# Side-chain substitutions in a minibinder against a carboxypeptidase regulatory-like domain

The binder covered a surface of strands and adjoining loops on a carboxypeptidase regulatory-like domain-containing protein from unclassified Roseateles. In the 78-residue starting design, helix 2 lay across this largely nonpolar face, while strand 2 paired with a target strand. Every structure and binding outcome described here was computed rather than measured.

Target sequence: MRQNAAILALALMPMTVHAKCGELTYLLEGQIEDRSGRPAAGALVGASWMEGGQPAGPAIAVADRAGRYRLSVQFRPNDDMPLQGEACADRLDRVGVVAYLGRQRSTPIQVSISGIRQQLPKLRIDGASVSP

Starting design: QDGSKTLSIPLKFKPSYKDAKKFIKKKLKELVKKGLITEDTAEDAYDFMEEYIKRLLKKKGKEDDDDVVEVDVRINIA

Here is the predicted structure of the unmutated complex.
């Protein structure tokens, strides 16, 4: 049992350390406009995504005076799928994005992600007010 | 530094759902006091984060105030 305990501890330790996937950082950028097509300075951008079938995030960003924002998304590849033979191959696939300016918001969109850096579609504040 | 800098602030902890809301609200107030976001932006952020946490709990079938959840939230200021 002593050898089995030592071997079990070593097997568990390398497996947990070596099987764990490092986070991937995605830089997602875009612009927000108000209803008049002007920059939505200070608008809030909210983003959400899935990791291994579970909700992940959220991430938020604040638009600058030109209505531009940058989201830094930390994605954790799923390391619980050894049966697929592709440990840590999971990548950020889709991101839900919505913007707010005061009591108004944009229509939420789902964006397909194809790279570590990506320009997102322009968002426009054009919906009804956000109610409590 | 608004347009050229992204400040990513992780909020990683295991609170009850009730305590998570209080902690997030407190952190957002700190950012307002530091001048990093406006009060209106903080209110929008709180509403967005609260809606997200509710969806997380509903998906797991847990709506108990005592349920422990892991919160890992990034706040980016560009």
């Amino acid at each position: 049992m002593r050898q089995n305990a030592a071997i079990l501890a070593l097997a568990l330790m390398p497996m947990t350390v070596h099987a764990k996937c490092g986070e991937l950082t995605y830089l997602l950028e875009g612009q927000i406009e108000d209803r008049s097509g002007r920059p939505a300075a200070g608008a809030l951008v909210g983003a959400s995504w899935m990791e291994g079938g579970q909700p992940a995030g959220p991430a938020i960003a604040v638009a600058d005076r030109a209505g531009r924002y940058r989201l830094s998304v930390q994605f954790r590849p799923n390391d619980d799928m050894p049966l697929q033979g592709e440990a840590c191959a999971d990548r950020l696939d889709r991101v839900g994005v919505v913007a707010y300016l005061g009591r108004q918001r944009s229509t939420p969109i789902q964006v397909s992600i194809s790279g570590i850096r990506q320009q997102l579609p322009k968002l426009r504040i054009d919906g009804a007010s956000v109610s409590p | 530094q608004d347009g050229s800098k992204t400040l990513s602030i992780p909020l990683k902890f295991k609170p009850s759902y009730k305590d998570a809301k209080k902690f997030i609200k407190k952190k957002l107030k700190e950012l307002v006091k530091k001048g990093l976001i406006t009060e209106d932006t903080a209110e929008d952020a709180y509403d967005f984060m609260e809606e997200y946490i509710k969806r997380l709990l509903k998906k797991k079938g847990k709506e108990d105030d005592d349920d422990v959840v892991e919160v890992d939230v990034r706040i980016n200021i560009a």

Each step modified the running best, initially the starting design, and was compared with it. Substitutions always refer to the binder.

## 1. Positions 41 and 48

Changing T to S at position 41 and F to L at position 48 gave a poorer predicted binder, with no reliable pose. In helix 2, T41 had hydrogen-bonded to the target's G42 backbone and touched its V62, while F48 had rested on target G46, A47, P58, I60, V98 and Y100. Both replacements were smaller and may have left this surface underfilled.

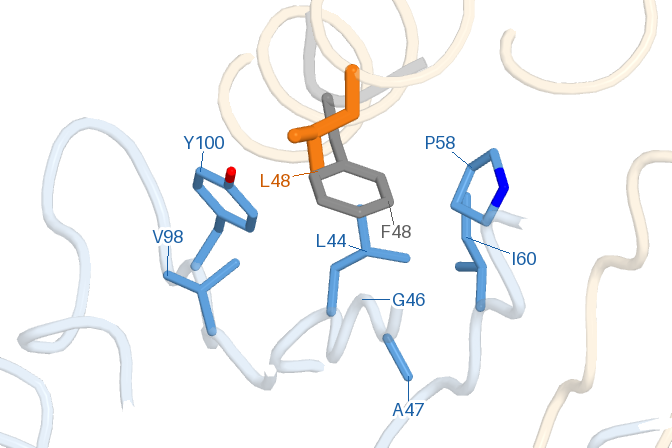
F to L at position 48 beside target P58, I60, V98 and Y100, with the old side chain gray, the new one orange and target residues blue. Here and below, any dashes link polar atoms that lie close in one sampled model; a bond that most other predictions lack is treated as absent in the text.

## 2. Positions 59 and 76

With K to Y at position 59 and N to V at position 76, the modelled interface improved. In helix 2, Y59 kept the lysine's contact with target P55, added Q54 and hydrogen-bonded to the G53 backbone. V76, well suited to a strand, preserved backbone pairing with target I60 and V62 while trading contact with A61 for R70 and S72. Either could have supplied the gain, and both were carried forward.

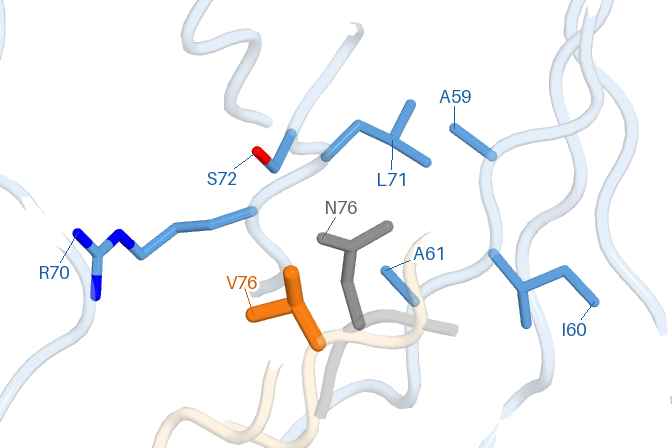
N to V at position 76 near target I60, A61, R70 and S72.

## 3. Positions 4 and 56

Predicted affinity was lower after S to K at position 4 and L to F at position 56. Loop position 4 made no lasting target contact either way, and F56 in helix 2 met target P55 as leucine had. The contacts did not explain the loss.

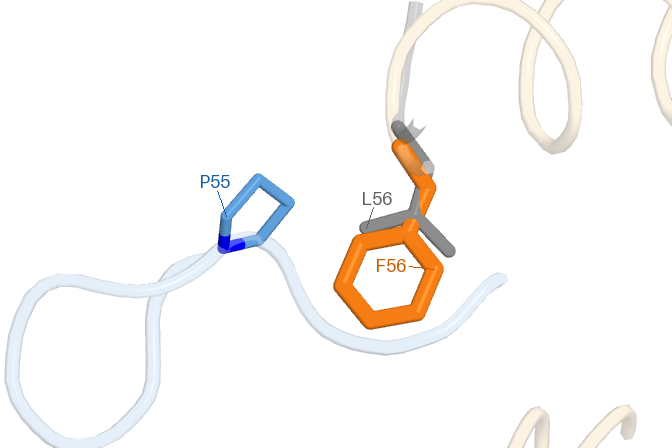
L to F at position 56 beside target P55.

## 4. Positions 70 and 74

Two substitutions in strand 2, E to K at position 70 and R to F at position 74, weakened the modelled interaction. F74 retained the arginine's contacts with target I60 and Q74, but K70 brought a positive charge near target R76, suggesting repulsion. The binder shifted, its D40 gaining a salt bridge to target R103 while its T41 lost target G42 and V62.

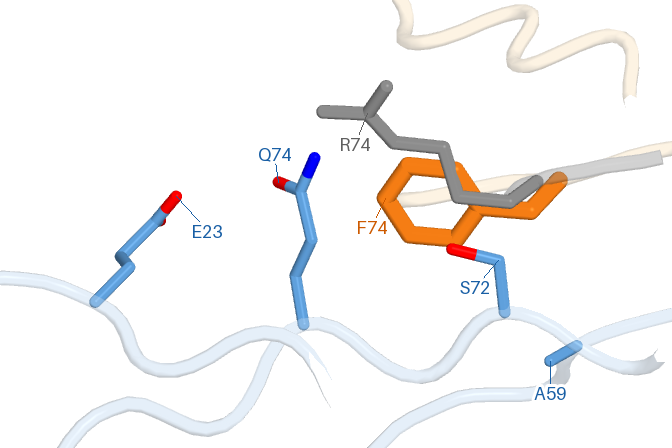
R to F at position 74 near target S72 and Q74.

## 5. Position 77

I to A at position 77 produced a predicted loss, and the binder could not be placed with confidence. This strand 2 isoleucine had leaned on target V62, which alanine was probably too short to cover.

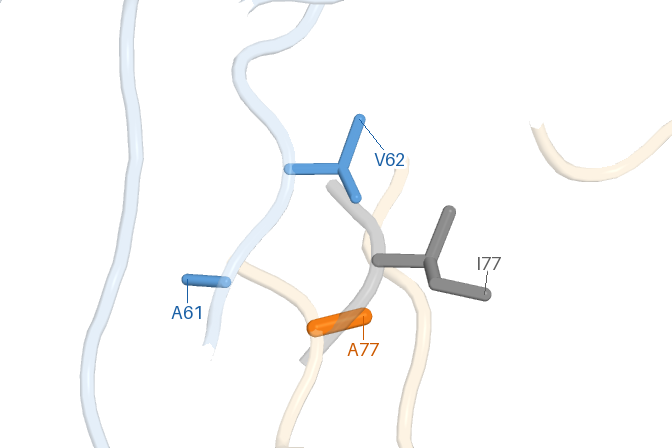
I to A at position 77 beside target A61 and V62.

## 6. Positions 74 and 76

R to N at position 74 with V to D at position 76 left predicted affinity about the same, so neither was kept. N74 lost contact with target Q74, while D76 hydrogen-bonded to target S72. Backbone pairing with target I60 and V62 persisted, which may explain the tolerance.

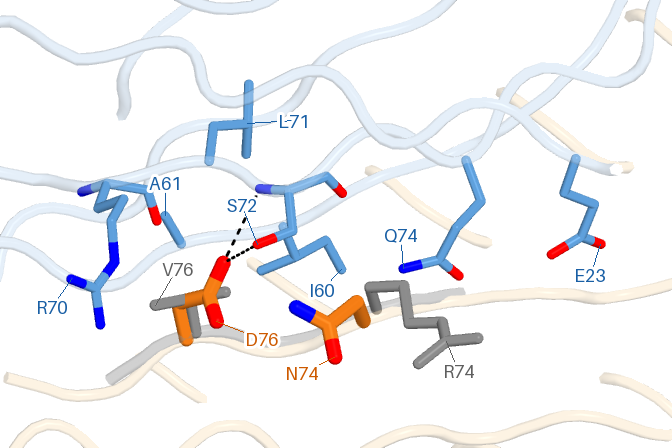
V to D at position 76 and R to N at position 74 near target I60, R70, S72 and Q74.

## 7. Positions 56 and 75

The modelled interface deteriorated sharply with L to A at position 56 and I to K at position 75. No dependable pose remained. L56 had touched target P55, and I75 in strand 2 had touched target I60. Shrinking one hydrophobic side chain and charging the other could each have been costly.

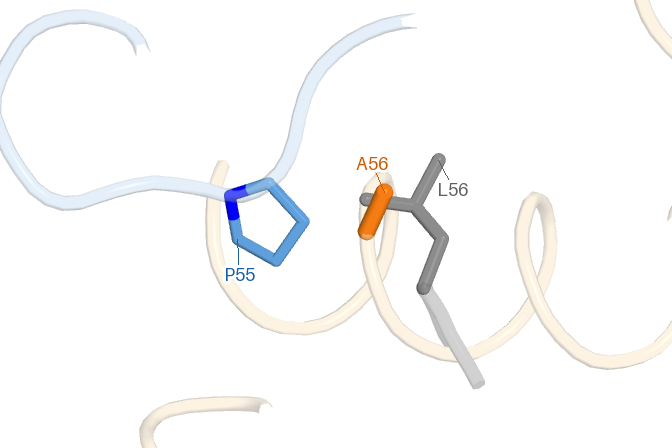
L to A at position 56 beside target P55.

## 8. Positions 49 and 72

M to E at position 49 and D to P at position 72 made a far poorer predicted binder, whose placement was uncertain. M49 in helix 2 had covered target P58 and I60, unpromising partners for a carboxylate. Proline removed the binder's D72 salt bridge to target R76 and may also have distorted strand 2.

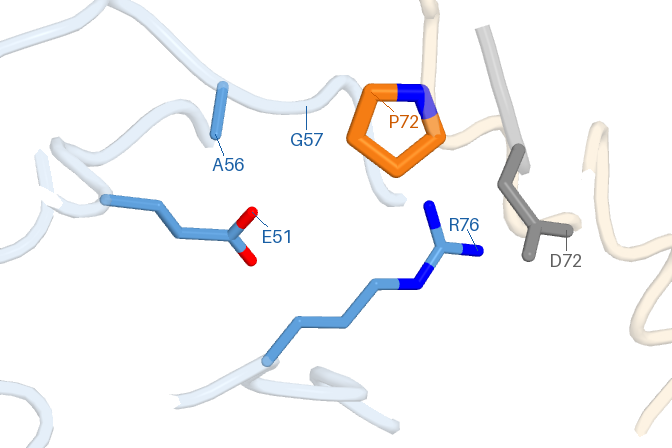
D to P at position 72 near target G57 and R76.

## 9. Positions 1 and 44

A predicted loss followed Q to M at position 1 and D to N at position 44. The terminal methionine only grazed target R70. In helix 2, N44 kept the aspartate's contacts with target Y100 and G102 but lost L44 and the hydrogen bond to the R103 backbone. The binder's V76 also left target R70. Neither substitution could be singled out.

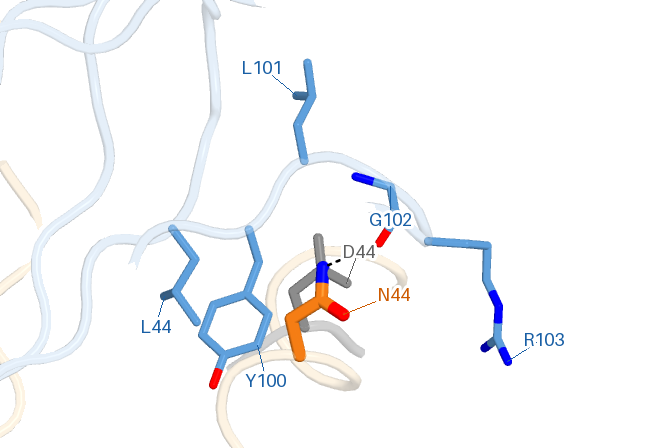
D to N at position 44 near target L44, Y100, G102 and R103.

## 10. Positions 48 and 70

After F to A at position 48 and E to A at position 70, predicted affinity was much lower and no trustworthy pose emerged. The binder's E70 had made no persistent target contact, so the likelier cause was removal of the ring covering target P58, I60, V98 and Y100.

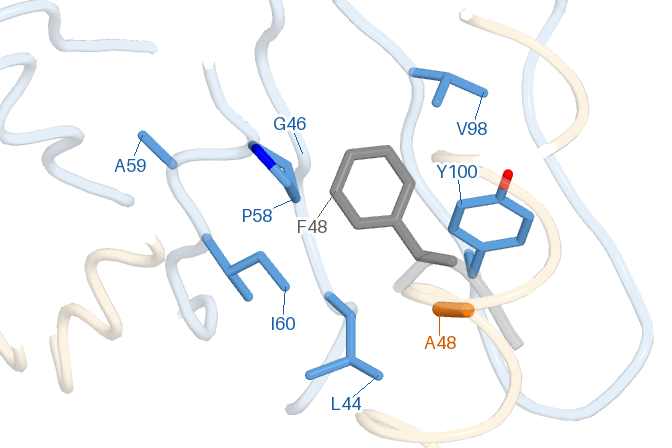
F to A at position 48 near target P58, I60, V98 and Y100.

## 11. Position 52

Y to F at position 52 made the modelled interaction much stronger and was carried forward. In helix 2, tyrosine had hydrogen-bonded to the backbone of target A56 and G57. Phenylalanine gave up those bonds, still lay against target S48, A56, G57 and P58, and added P55. The ring may have seated better without a hydroxyl to accommodate. The binder's R55 and R74 gained hydrogen bonds to target S48 and S72, respectively, although its T41 and Y59 lost theirs.

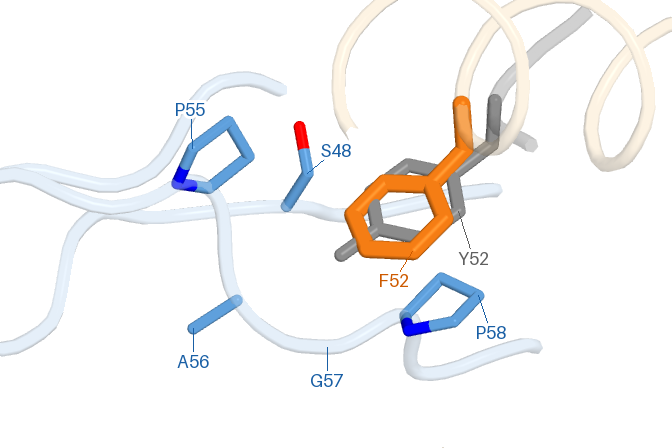
Y to F at position 52 among target S48, P55, A56, G57 and P58.

## 12. Positions 49 and 78

The modelled interface was no better or worse overall with M to V at position 49 and A to V at position 78, and neither was retained. V49 lost target P58 and only brushed I60. The terminal V78 lost the alanine's backbone pairing with target V62. Restored contacts, including binder T41 with target G42, may have compensated.

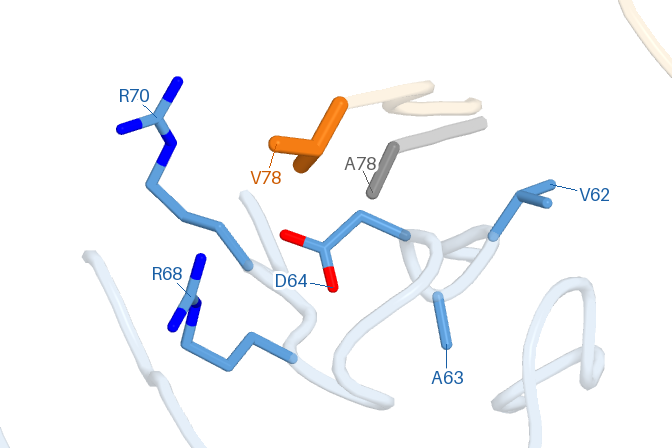
A to V at position 78 near target V62, D64 and R70.

## 13. Positions 44 and 49

D to N at position 44 and M to I at position 49 yielded a better predicted binder, and both entered the running best. N44 lost the bond to target R103 but kept L44, Y100 and G102. I49 touched target I60 but no longer P58, whose backbone now paired with binder R74. Binder T41 regained its bond to target G42. Since N44 had also appeared in the predicted loss of step 9, isoleucine was the more plausible contributor, though it was not tested alone.

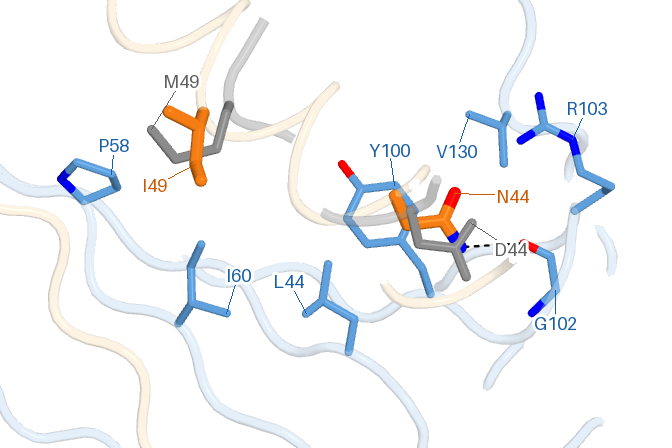
D to N at position 44 and M to I at position 49 near target L44, I60, Y100 and G102.

## 14. Positions 2 and 37

Predicted affinity hardly changed with D to N at position 2 and I to M at position 37, and the running best stood. N2 lost a salt bridge to target R70, and M37 met target V62 more lightly than isoleucine had. These loop contacts appeared peripheral.

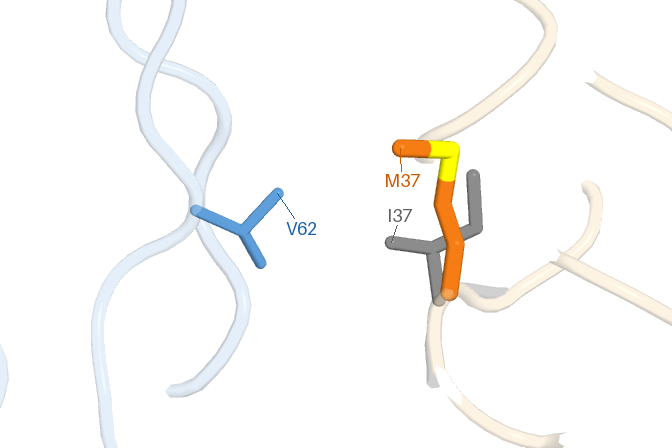
I to M at position 37 beside target V62.

## 15. Position 48

F to K at position 48 caused a large predicted loss, leaving the binding mode unresolved. Lysine offered a flexible, charged chain where a flat ring had covered target I60, V98 and Y100. This single substitution supported the view that the losses in steps 1 and 10 also arose here.

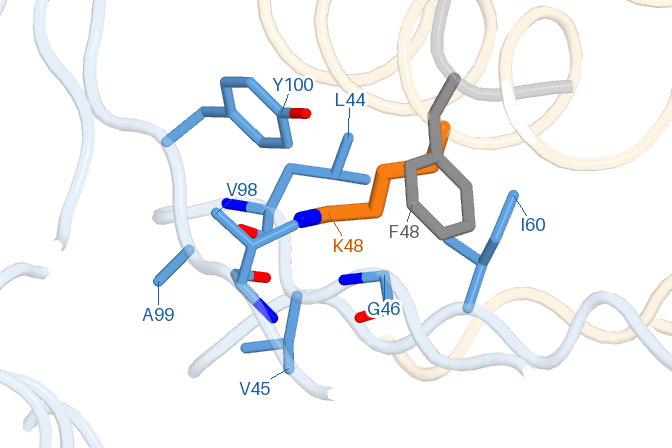
F to K at position 48, laid onto the earlier design's pose, near target L44, I60, V98 and Y100.

## 16. Positions 49 and 52

I to L at position 49 with F to L at position 52 greatly weakened the modelled interaction. L49 added target P58 to its I60 contact, but L52 kept only G57 and P58, losing S48, P55 and A56. Binder T41 and A45 also lost contacts. The missing ring was the likelier cause.

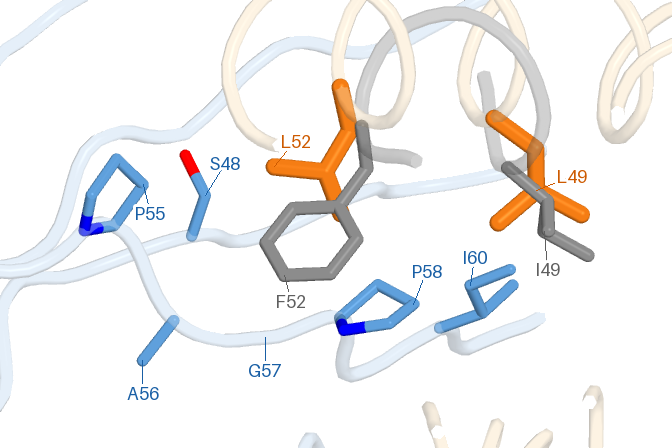
F to L at position 52 and I to L at position 49 near target S48, P55, P58 and I60.

## 17. Positions 73 and 77

With V to A at position 73 and I to Y at position 77, the design was a much poorer predicted binder. These strand 2 residues still touched target P58 and V62, respectively, but binder A78 lost its backbone pairing with V62. Replacing two β-branched residues may have loosened the strand.

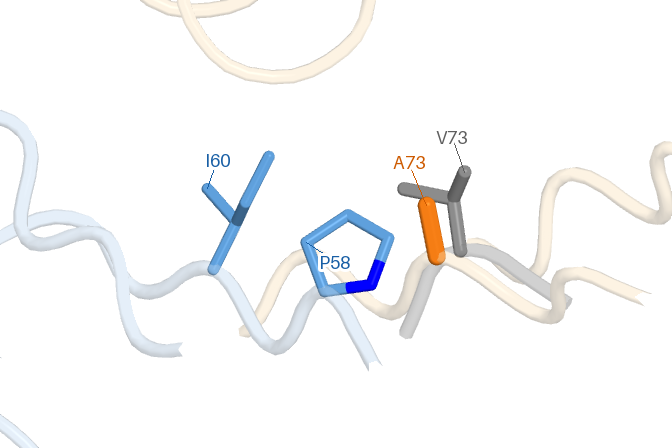
V to A at position 73 beside target P58 and I60.

## 18. Positions 49 and 75

I to M at position 49 and I to V at position 75 lowered predicted affinity markedly. M49 touched target P58 instead of I60, while the shorter V75 still reached I60. Thinner coverage of I60 was a possible cause, although the contacts changed little for so large a loss.

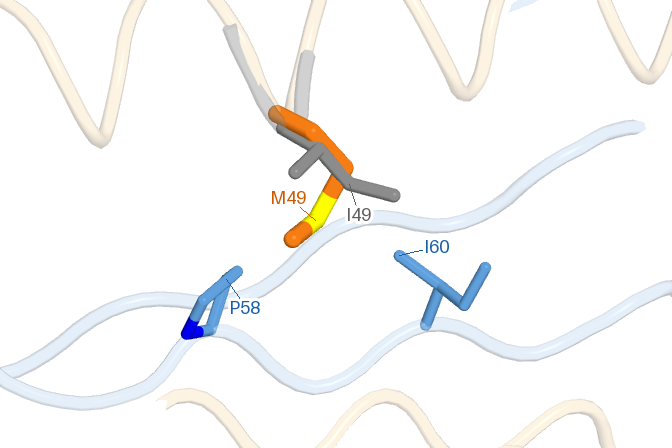
I to M at position 49 beside target P58 and I60.

## The final design

The best design came from step 13 and was a far better predicted binder than the start, with a confidently modelled interface. It carried N44, I49, F52, Y59 and V76.

Final design: QDGSKTLSIPLKFKPSYKDAKKFIKKKLKELVKKGLITEDTAENAYDFIEEFIKRLLKYKGKEDDDDVVEVDVRIVIA

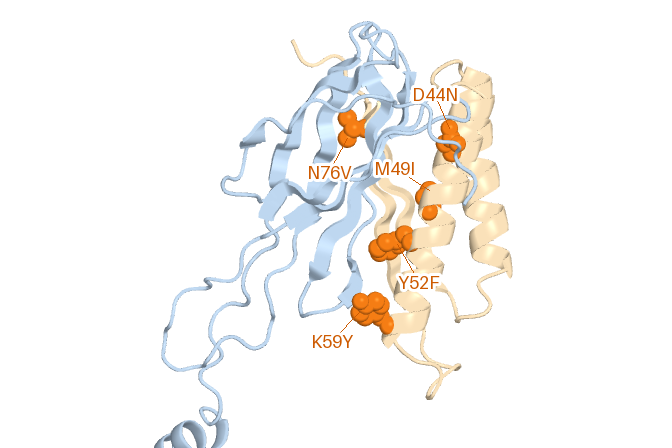
The final complex, with the target pale blue, the binder pale orange and side chains that differ from the start as orange spheres.

## What the target asks of a binder

The predictions favored two phenylalanines on helix 2: binder F48 over target I60, V98 and Y100, and binder F52 against target P55 to P58. Single substitutions supported both, as they did I77 over alanine beside target V62. Evidence from paired substitutions also favored I49 and I75 around target I60, V73 near P58, and L56 and Y59 near P55.

Strand 2 was favored in a form that kept its backbone paired with target P58, I60 and V62, with polar side chains tolerated together at binder positions 74 and 76. The predictions argued against charged or much smaller residues on the nonpolar face and against a hydroxyl on the ring at position 52. Less certainly, they disfavored proline in strand 2 and positive charge near target R76.